Mutations in a minibinder designed against a peptidyl-prolyl cis-trans isomerase

The target was a peptidyl-prolyl cis-trans isomerase from Pseudomonadota, a type of enzyme that interconverts the cis and trans forms of the peptide bond preceding proline.

Target sequence: MRKSLIASLALLALCSQTHATEVDILTNQGTIRVDLNDEAAPKSVANFLRYADEGFYNGTIFHRVIRGFMVQGGGFTKDLERKTTHKAVAYEGDNGLANNRGTLAMARTQDPNSATSQFFINQVDNAFLNHGARGAAGYTVFGEVVSGMDIVDAISAVPTSTVGPYQNVPTEPVIIESITRVN

Starting binder, a 91-residue minibinder: MFRIGGRTVEIFKRGGRWYIRYRDEELDETVRLKEFILYLLNDILPSEDPFDYTEDDISDEQEEAIVRVLREPLRKSSLFYDLLAEHLRRR

This is the structural model for those sequences.
Amino acid sequence: MRKSLIASLALLALCSQTHATEVDILTNQGTIRVDLNDEAAPKSVANFLRYADEGFYNGTIFHRVIRGFMVQGGGFTKDLERKTTHKAVAYEGDNGLANNRGTLAMARTQDPNSATSQFFINQVDNAFLNHGARGAAGYTVFGEVVSGMDIVDAISAVPTSTVGPYQNVPTEPVIIESITRVN
Amino acid sequence: MFRIGGRTVEIFKRGGRWYIRYRDEELDETVRLKEFILYLLNDILPSEDPFDYTEDDISDEQEEAIVRVLREPLRKSSLFYDLLAEHLRRR
Repeated sequence: MRKSLIASLALLALCSQTHATEVDILTNQGTIRVDLNDEAAPKSVANFLRYADEGFYNGTIFHRVIRGFMVQGGGFTKDLERKTTHKAVAYEGDNGLANNRGTLAMARTQDPNSATSQFFINQVDNAFLNHGARGAAGYTVFGEVVSGMDIVDAISAVPTSTVGPYQNVPTEPVIIESITRVN
Repeated sequence: MFRIGGRTVEIFKRGGRWYIRYRDEELDETVRLKEFILYLLNDILPSEDPFDYTEDDISDEQEEAIVRVLREPLRKSSLFYDLLAEHLRRR
């Protein structure tokens, strides 16, 4: 009986070890706190956290910002030089999460399995980016802003210009200083 | 010919090439349809690269299919129409 009570208390302590995965995206415009959805997008979350833990995002920019759409970053330095990435992460866009305002999703090329480091934050609901929209693969949602949407809105509205082949580039760089785990 | 957001959109063939024209009271622009399709794909989709889509990604057959869809009464159910409408909304 006493040994069974001790085992039960140990099980309760084990249950207390679960926690939400949150990160802070520190920018020169302010901090955006994000909740990562490990259950819905485990590979994409692990991929994102790998880059964050390596310091890969430090000094990258939001290089493409479009008011009324999204803000995209995490692949280029302020000089618009693409950083070398790891292997692509598998597509997880069929996870039931929609590209609604405040969600984070993986940018990619034509191949749904081509995402690496770049991500975007949806400023509005972007249903045309969802899995199965008109028979097409979508963009994997892997997280959601829990504070700092006012920062995202401000970033989306900064002055932009075209720099060579790159459109919608902030004229004053919006720098990701770090992405760090909150807990 | 159809309308999006107060603009008239027209798709036509000239000299063996397809063109799109969109106009309202303030603008009247005509461009090659393939070039316009590339701008839509590269501008609207959250691509890693501004050169993600190139002319090699749009065959003549795909261009013809897009023209066919946009000339039909059900054009609003096409992905291309959704991309076009979104692009014009931002301008």

The site on the target included the strand residues R64, I66, F69, Q72 and F120 and the helical residues F128 and L129. Loops supplied the rest, including R82, A107 to Q110, S114 to Q118, A133 to A136, Y139, Y166 and Q167.

All structures and changes in binding described here came from prediction, not from measurement. Each trial mutated the best design so far and was compared with it. The starting binder could not be placed on the target with confidence.

Trial 1. D52F, in a binder loop, was predicted to weaken binding. The mutation exchanged a small acidic side chain for a large aromatic one. Neither version had a reliable position on the target, so no contact could account for the result, and D52 was retained.

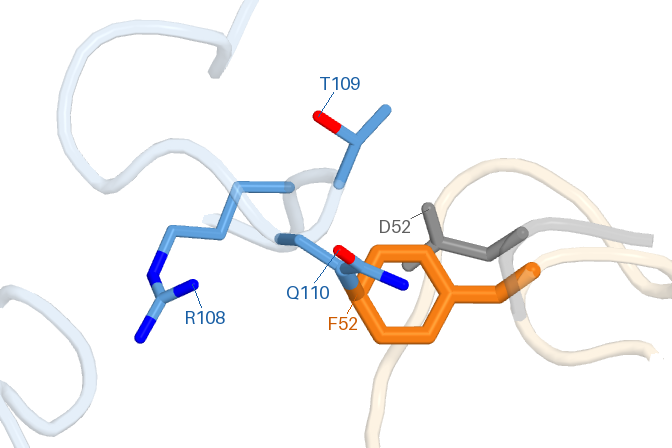
Binder mutation D52F with target R108, T109 and Q110, showing the old side chain in gray, the new one in orange and target residues in blue. In every panel, a dashed line is a polar contact in that particular model; a bond that most other predictions lack is treated as absent in the text.

Trial 2. E86G, in the binder's third helix, left predicted binding about the same. G86 made no consistent contact with the target. Glycine usually destabilizes a helix, but any such cost was not evident here, perhaps because the position lay outside the interface. The mutation was not carried forward.

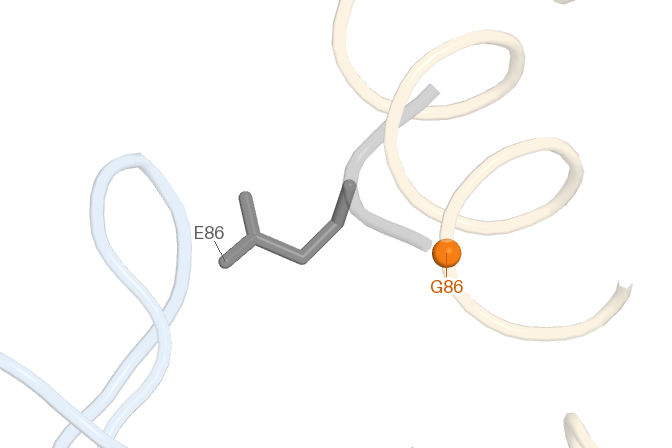
Binder mutation E86G, with the old binder overlaid on the new pose and no target residue near enough to draw.

Trial 3. I44W in the binder's first helix and P46G in the following loop were together predicted to weaken binding. One added a bulky indole, and the other replaced a rigid residue with a very flexible one. The binding mode remained uncertain and the two effects could not be separated. Both mutations were discarded.

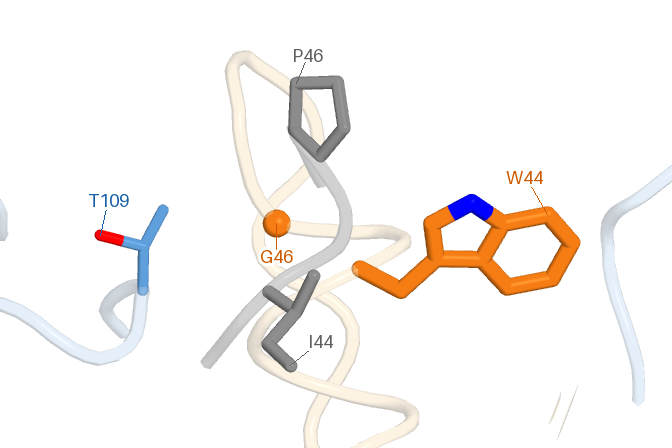
Binder mutations I44W and P46G with target T109, the old binder overlaid on the new pose.

Trial 4. Weaker binding was predicted for E48R, in the same binder loop. Arginine reversed the charge and lengthened the side chain, but without a dependable model of either complex the loss could not be traced to an interaction. The binder kept E48.

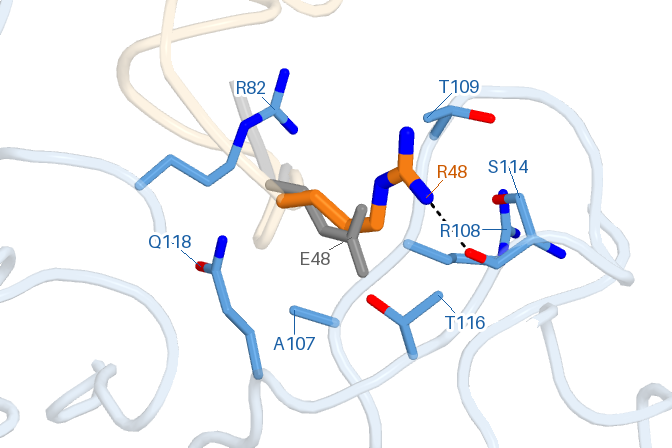
Binder mutation E48R with target R82, A107, R108, T109, S114, T116 and Q118.

Trial 5. The combination of P46D and S77E, in separate binder loops, was predicted to weaken binding. Both added negative charge, and P46D also released the backbone constraint of proline. No trustworthy contacts were available. Like trial 3, this trial removed P46 alongside another change, so neither mutation could be blamed alone, and both were dropped.

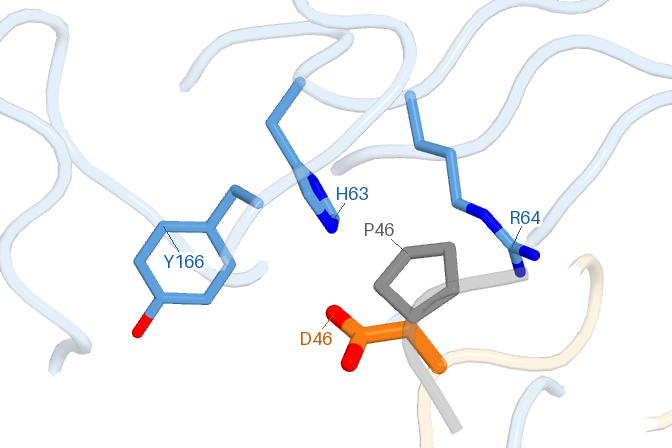
Binder mutation P46D with target H63, R64 and Y166, the old binder superimposed on the new pose.

Trial 6. D52Y in a binder loop, paired with R89N in the third helix, was predicted to weaken binding. The binder's placement was again unresolved. Taken with D52F, the result suggested that an aromatic ring suited position 52 poorly, although the loss of positive charge at position 89 could also have contributed. Neither mutation was kept.

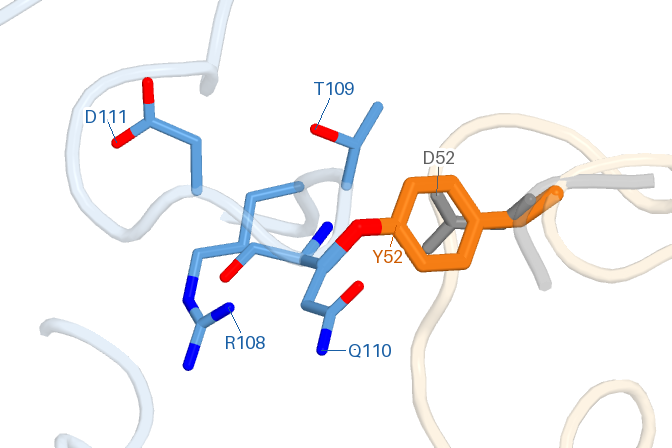
Binder mutation D52Y with target R108, T109, Q110 and D111.

Trial 7. On its own, the binder loop mutation P46Q was predicted to weaken binding. There was no reliable interface to inspect, but this trial isolated the replacement of the proline. Glycine, aspartate and glutamine had now each appeared there in a poorer variant, consistent with a need for the ring's shape or rigidity. P46 stayed.

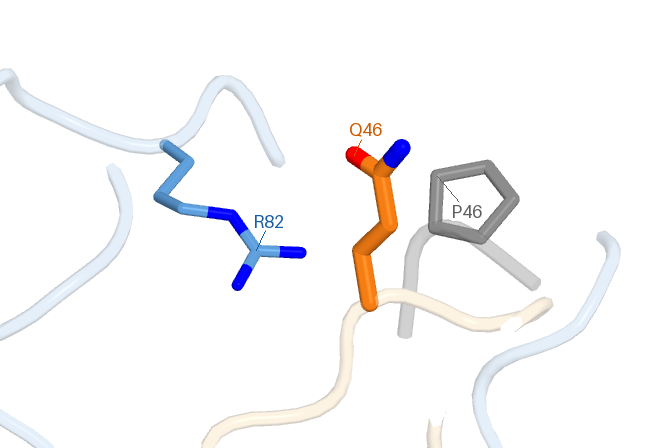
Binder mutation P46Q with target R82, the old binder overlaid on the new pose.

Trial 8. D49A, further along the binder loop, was predicted to weaken binding. It left only a methyl group where there had been a charged, hydrogen-bonding side chain. Both complexes were too uncertain to show why this mattered, and the mutation was rejected.

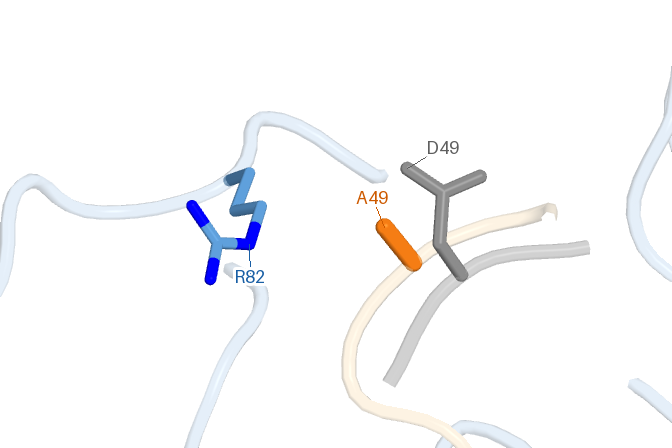
Binder mutation D49A with target R82.

Trial 9. For P50G, at the next position in the binder loop, the prediction was weaker binding. Glycine may have made the loop more costly to hold in one conformation, although no well-defined complex supported that inference. The starting binder remained the best design so far.

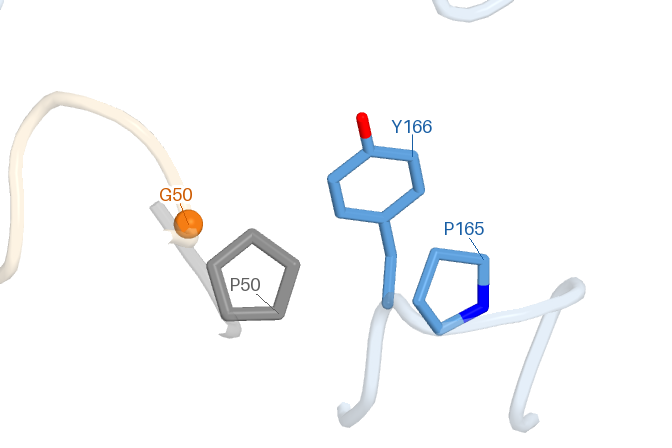
Binder mutation P50G with target P165 and Y166.

Trial 10. I66W, in the binder's second helix, was predicted to strengthen binding greatly. The binder now took up a well-defined position, with W66 resting against target R134. A broad indole can lie along an arginine side chain and interact favorably with its positive charge, which may have helped anchor the helix to this target loop. The variant became the best design so far.

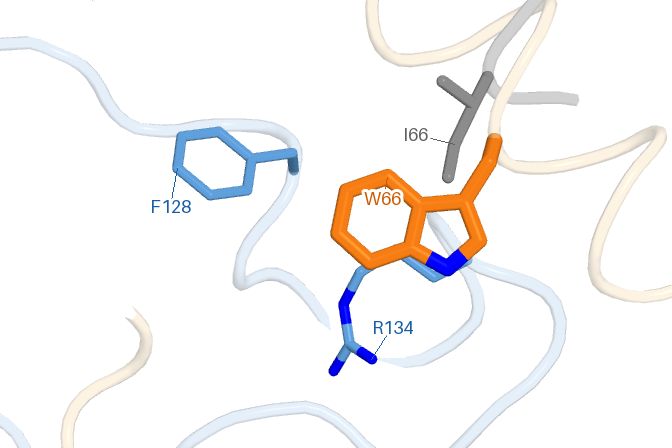
Binder mutation I66W with target F128 and R134, the old binder superimposed on the new pose.

Trial 11. P73E, also in the binder's second helix, was predicted to strengthen binding. P73 had made no lasting contact, whereas E73 lay against target F128. Elsewhere, binder P46 gained a hydrogen bond between its backbone and that of target R108, while binder V69 lost contact with target A133. Removing proline probably allowed a more regular helix, and the methylene groups of glutamate could offer a nonpolar surface to the ring. P73E was carried forward with I66W.

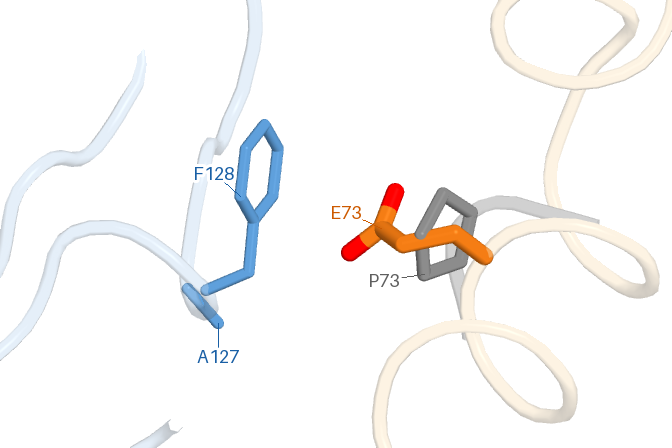
Binder mutation P73E with target A127 and F128.

Trial 12. W66I, which restored the starting residue at that position in the binder's second helix, was predicted to weaken binding. Isoleucine still touched target R134, and binder L45 gained contact with target Y139. However, binder P46 no longer met target F69, and binder E73 no longer met target F128. The larger tryptophan therefore seemed to affect how the whole binder was seated, beyond simply reaching the arginine. W66 was retained.

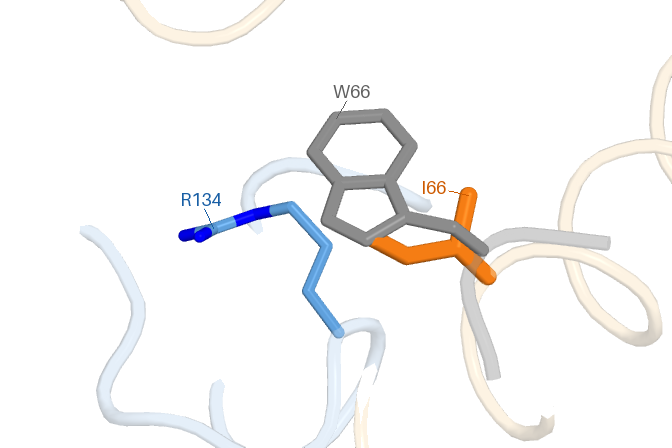
Binder mutation W66I with target R134.

Trial 13. I44L in the binder's first helix and F51E in the following loop were jointly predicted to strengthen binding. L44 preserved the backbone hydrogen bond to target R64 and the contact with target F69, but exchanged target I66 for F128. F51 had not engaged the target consistently, whereas E51 lay against target T109 and hydrogen-bonded to the backbone of Q110. Binder P50 also came into contact with target Y166. Leucine may have fitted the aromatic surface better, and glutamate the polar loop, but neither mutation was tested alone. Both entered the best design so far.

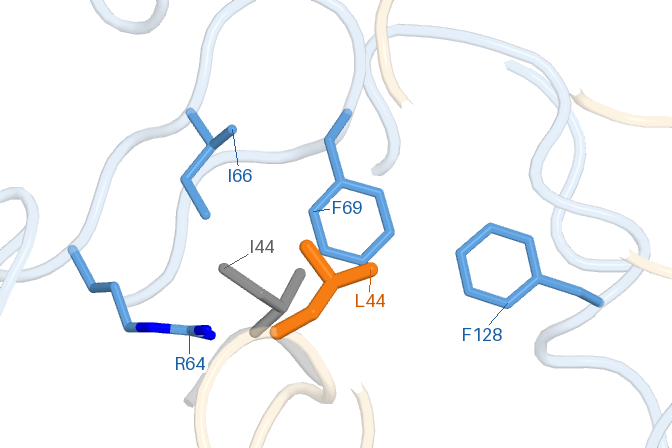
Binder mutation I44L with target R64, I66, F69 and F128.

Trial 14. The binder loop mutation D49K was predicted to leave binding essentially unchanged. D49 had formed a salt bridge with target R82, while K49 instead rested against target T109. The backbone hydrogen bond from binder E48 to target R82 was lost as well. The salt bridge thus appeared dispensable, perhaps because lysine supplied a compensating contact that the short alanine of trial 8, tested in a different background, could not. D49 was kept.

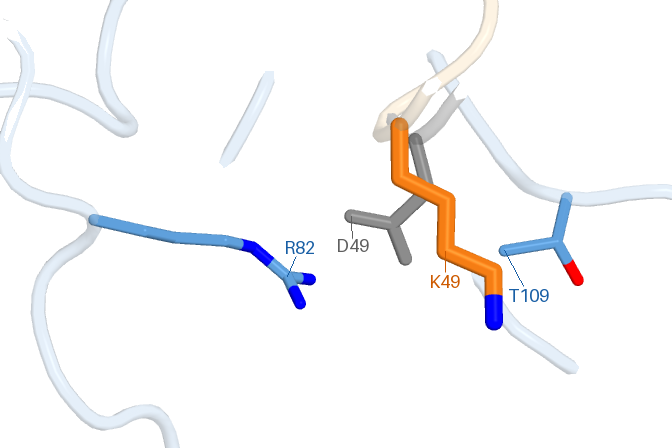
Binder mutation D49K with target R82 and T109.

Trial 15. Together, K76T in the binder's second helix and L79M in its third were predicted to weaken binding. K76 had only grazed target D125, and T76 had no persistent partner. M79 maintained the leucine's contact with target F69 and also reached F128. Meanwhile, binder E73 lost its own contact with that ring, and binder E51 lost its hydrogen bond to the target Q110 backbone. Methionine may have displaced E73, or the β-branched threonine may have disturbed its helix. The trial did not distinguish these explanations, and both mutations were discarded.

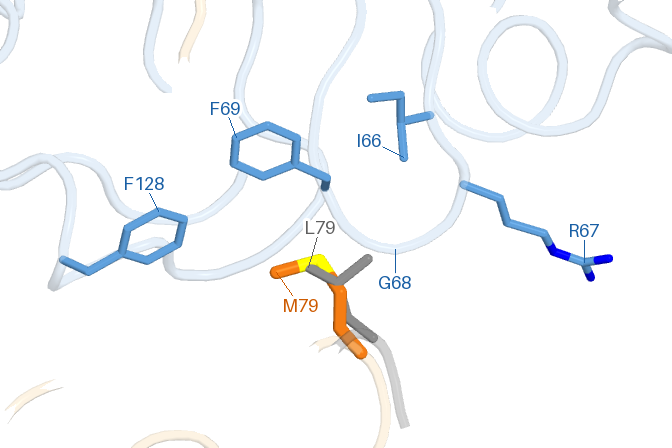
Binder mutation L79M with target I66, R67, G68, F69 and F128.

Trial 16. E51D, in the loop after the binder's first helix, made no appreciable difference to predicted binding. Shorter by one methylene group, D51 only brushed target T109 and Q110 and lacked the glutamate's hydrogen bond to the Q110 backbone. Binder S47 gained a hydrogen bond to the backbone of target R108, which may have offset the loss. E51 was retained.

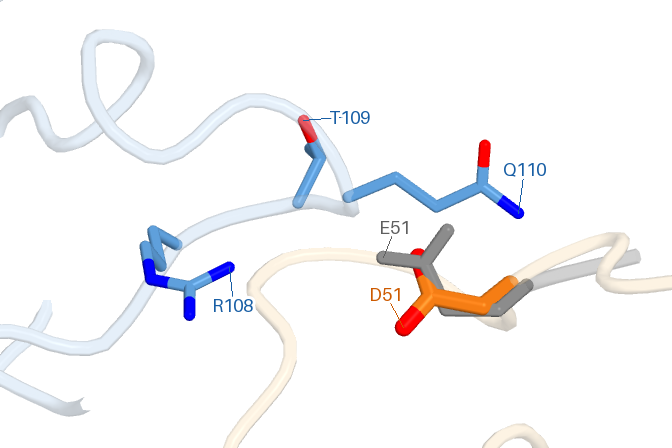
Binder mutation E51D with target R108, T109 and Q110.

The best design overall was that of trial 13, which carried I44L, F51E, I66W and P73E. It had a confidently modelled interface and was predicted to bind far more strongly than the starting binder.

Final binder sequence: MFRIGGRTVEIFKRGGRWYIRYRDEELDETVRLKEFILYLLNDLLPSEDPEDYTEDDISDEQEEAWVRVLREELRKSSLFYDLLAEHLRRR

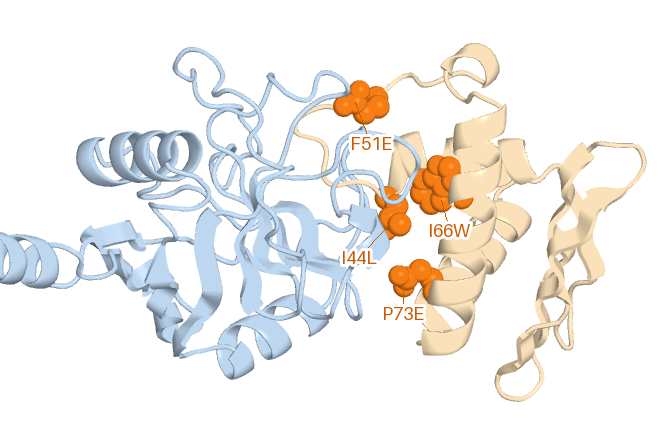
The whole final complex, with the target in pale blue, the binder in pale orange and the side chains that differ from the start as orange spheres.

The predictions favored a binder that combined a closely fitted loop with helices covering neighboring side chains of the target. The backbone of binder D43, L44 and L45 hydrogen-bonded to target R64. Binder P46 sat among target F69, F120, L129 and Y139, a nonpolar setting suited to its ring. Binder E48 hydrogen-bonded, through its backbone or side chain, to target R82, R108, T116 and Q118, and binder P50 met target Y166. These contacts offered a plausible reason for the earlier preference for proline at positions 46 and 50 and for glutamate over arginine at 48. Leucine at 44 and glutamate at 51 were favored as a pair, while aspartate at 51 and lysine at 49 were each tolerated.

In the binder's second helix, the predictions favored a large aromatic side chain at position 66, facing target R134, and a helix-compatible glutamate at 73. Target F128 was a focus of packing, contacted by binder L44, L45, V69, E73 and F80, and binder L79 helped cover target F69. Predicted binding suffered with isoleucine at 66, proline at 73, replacement of P46 or P50, arginine at 48, alanine at 49, an aromatic residue at 52, and the combination of threonine at 76 with methionine at 79.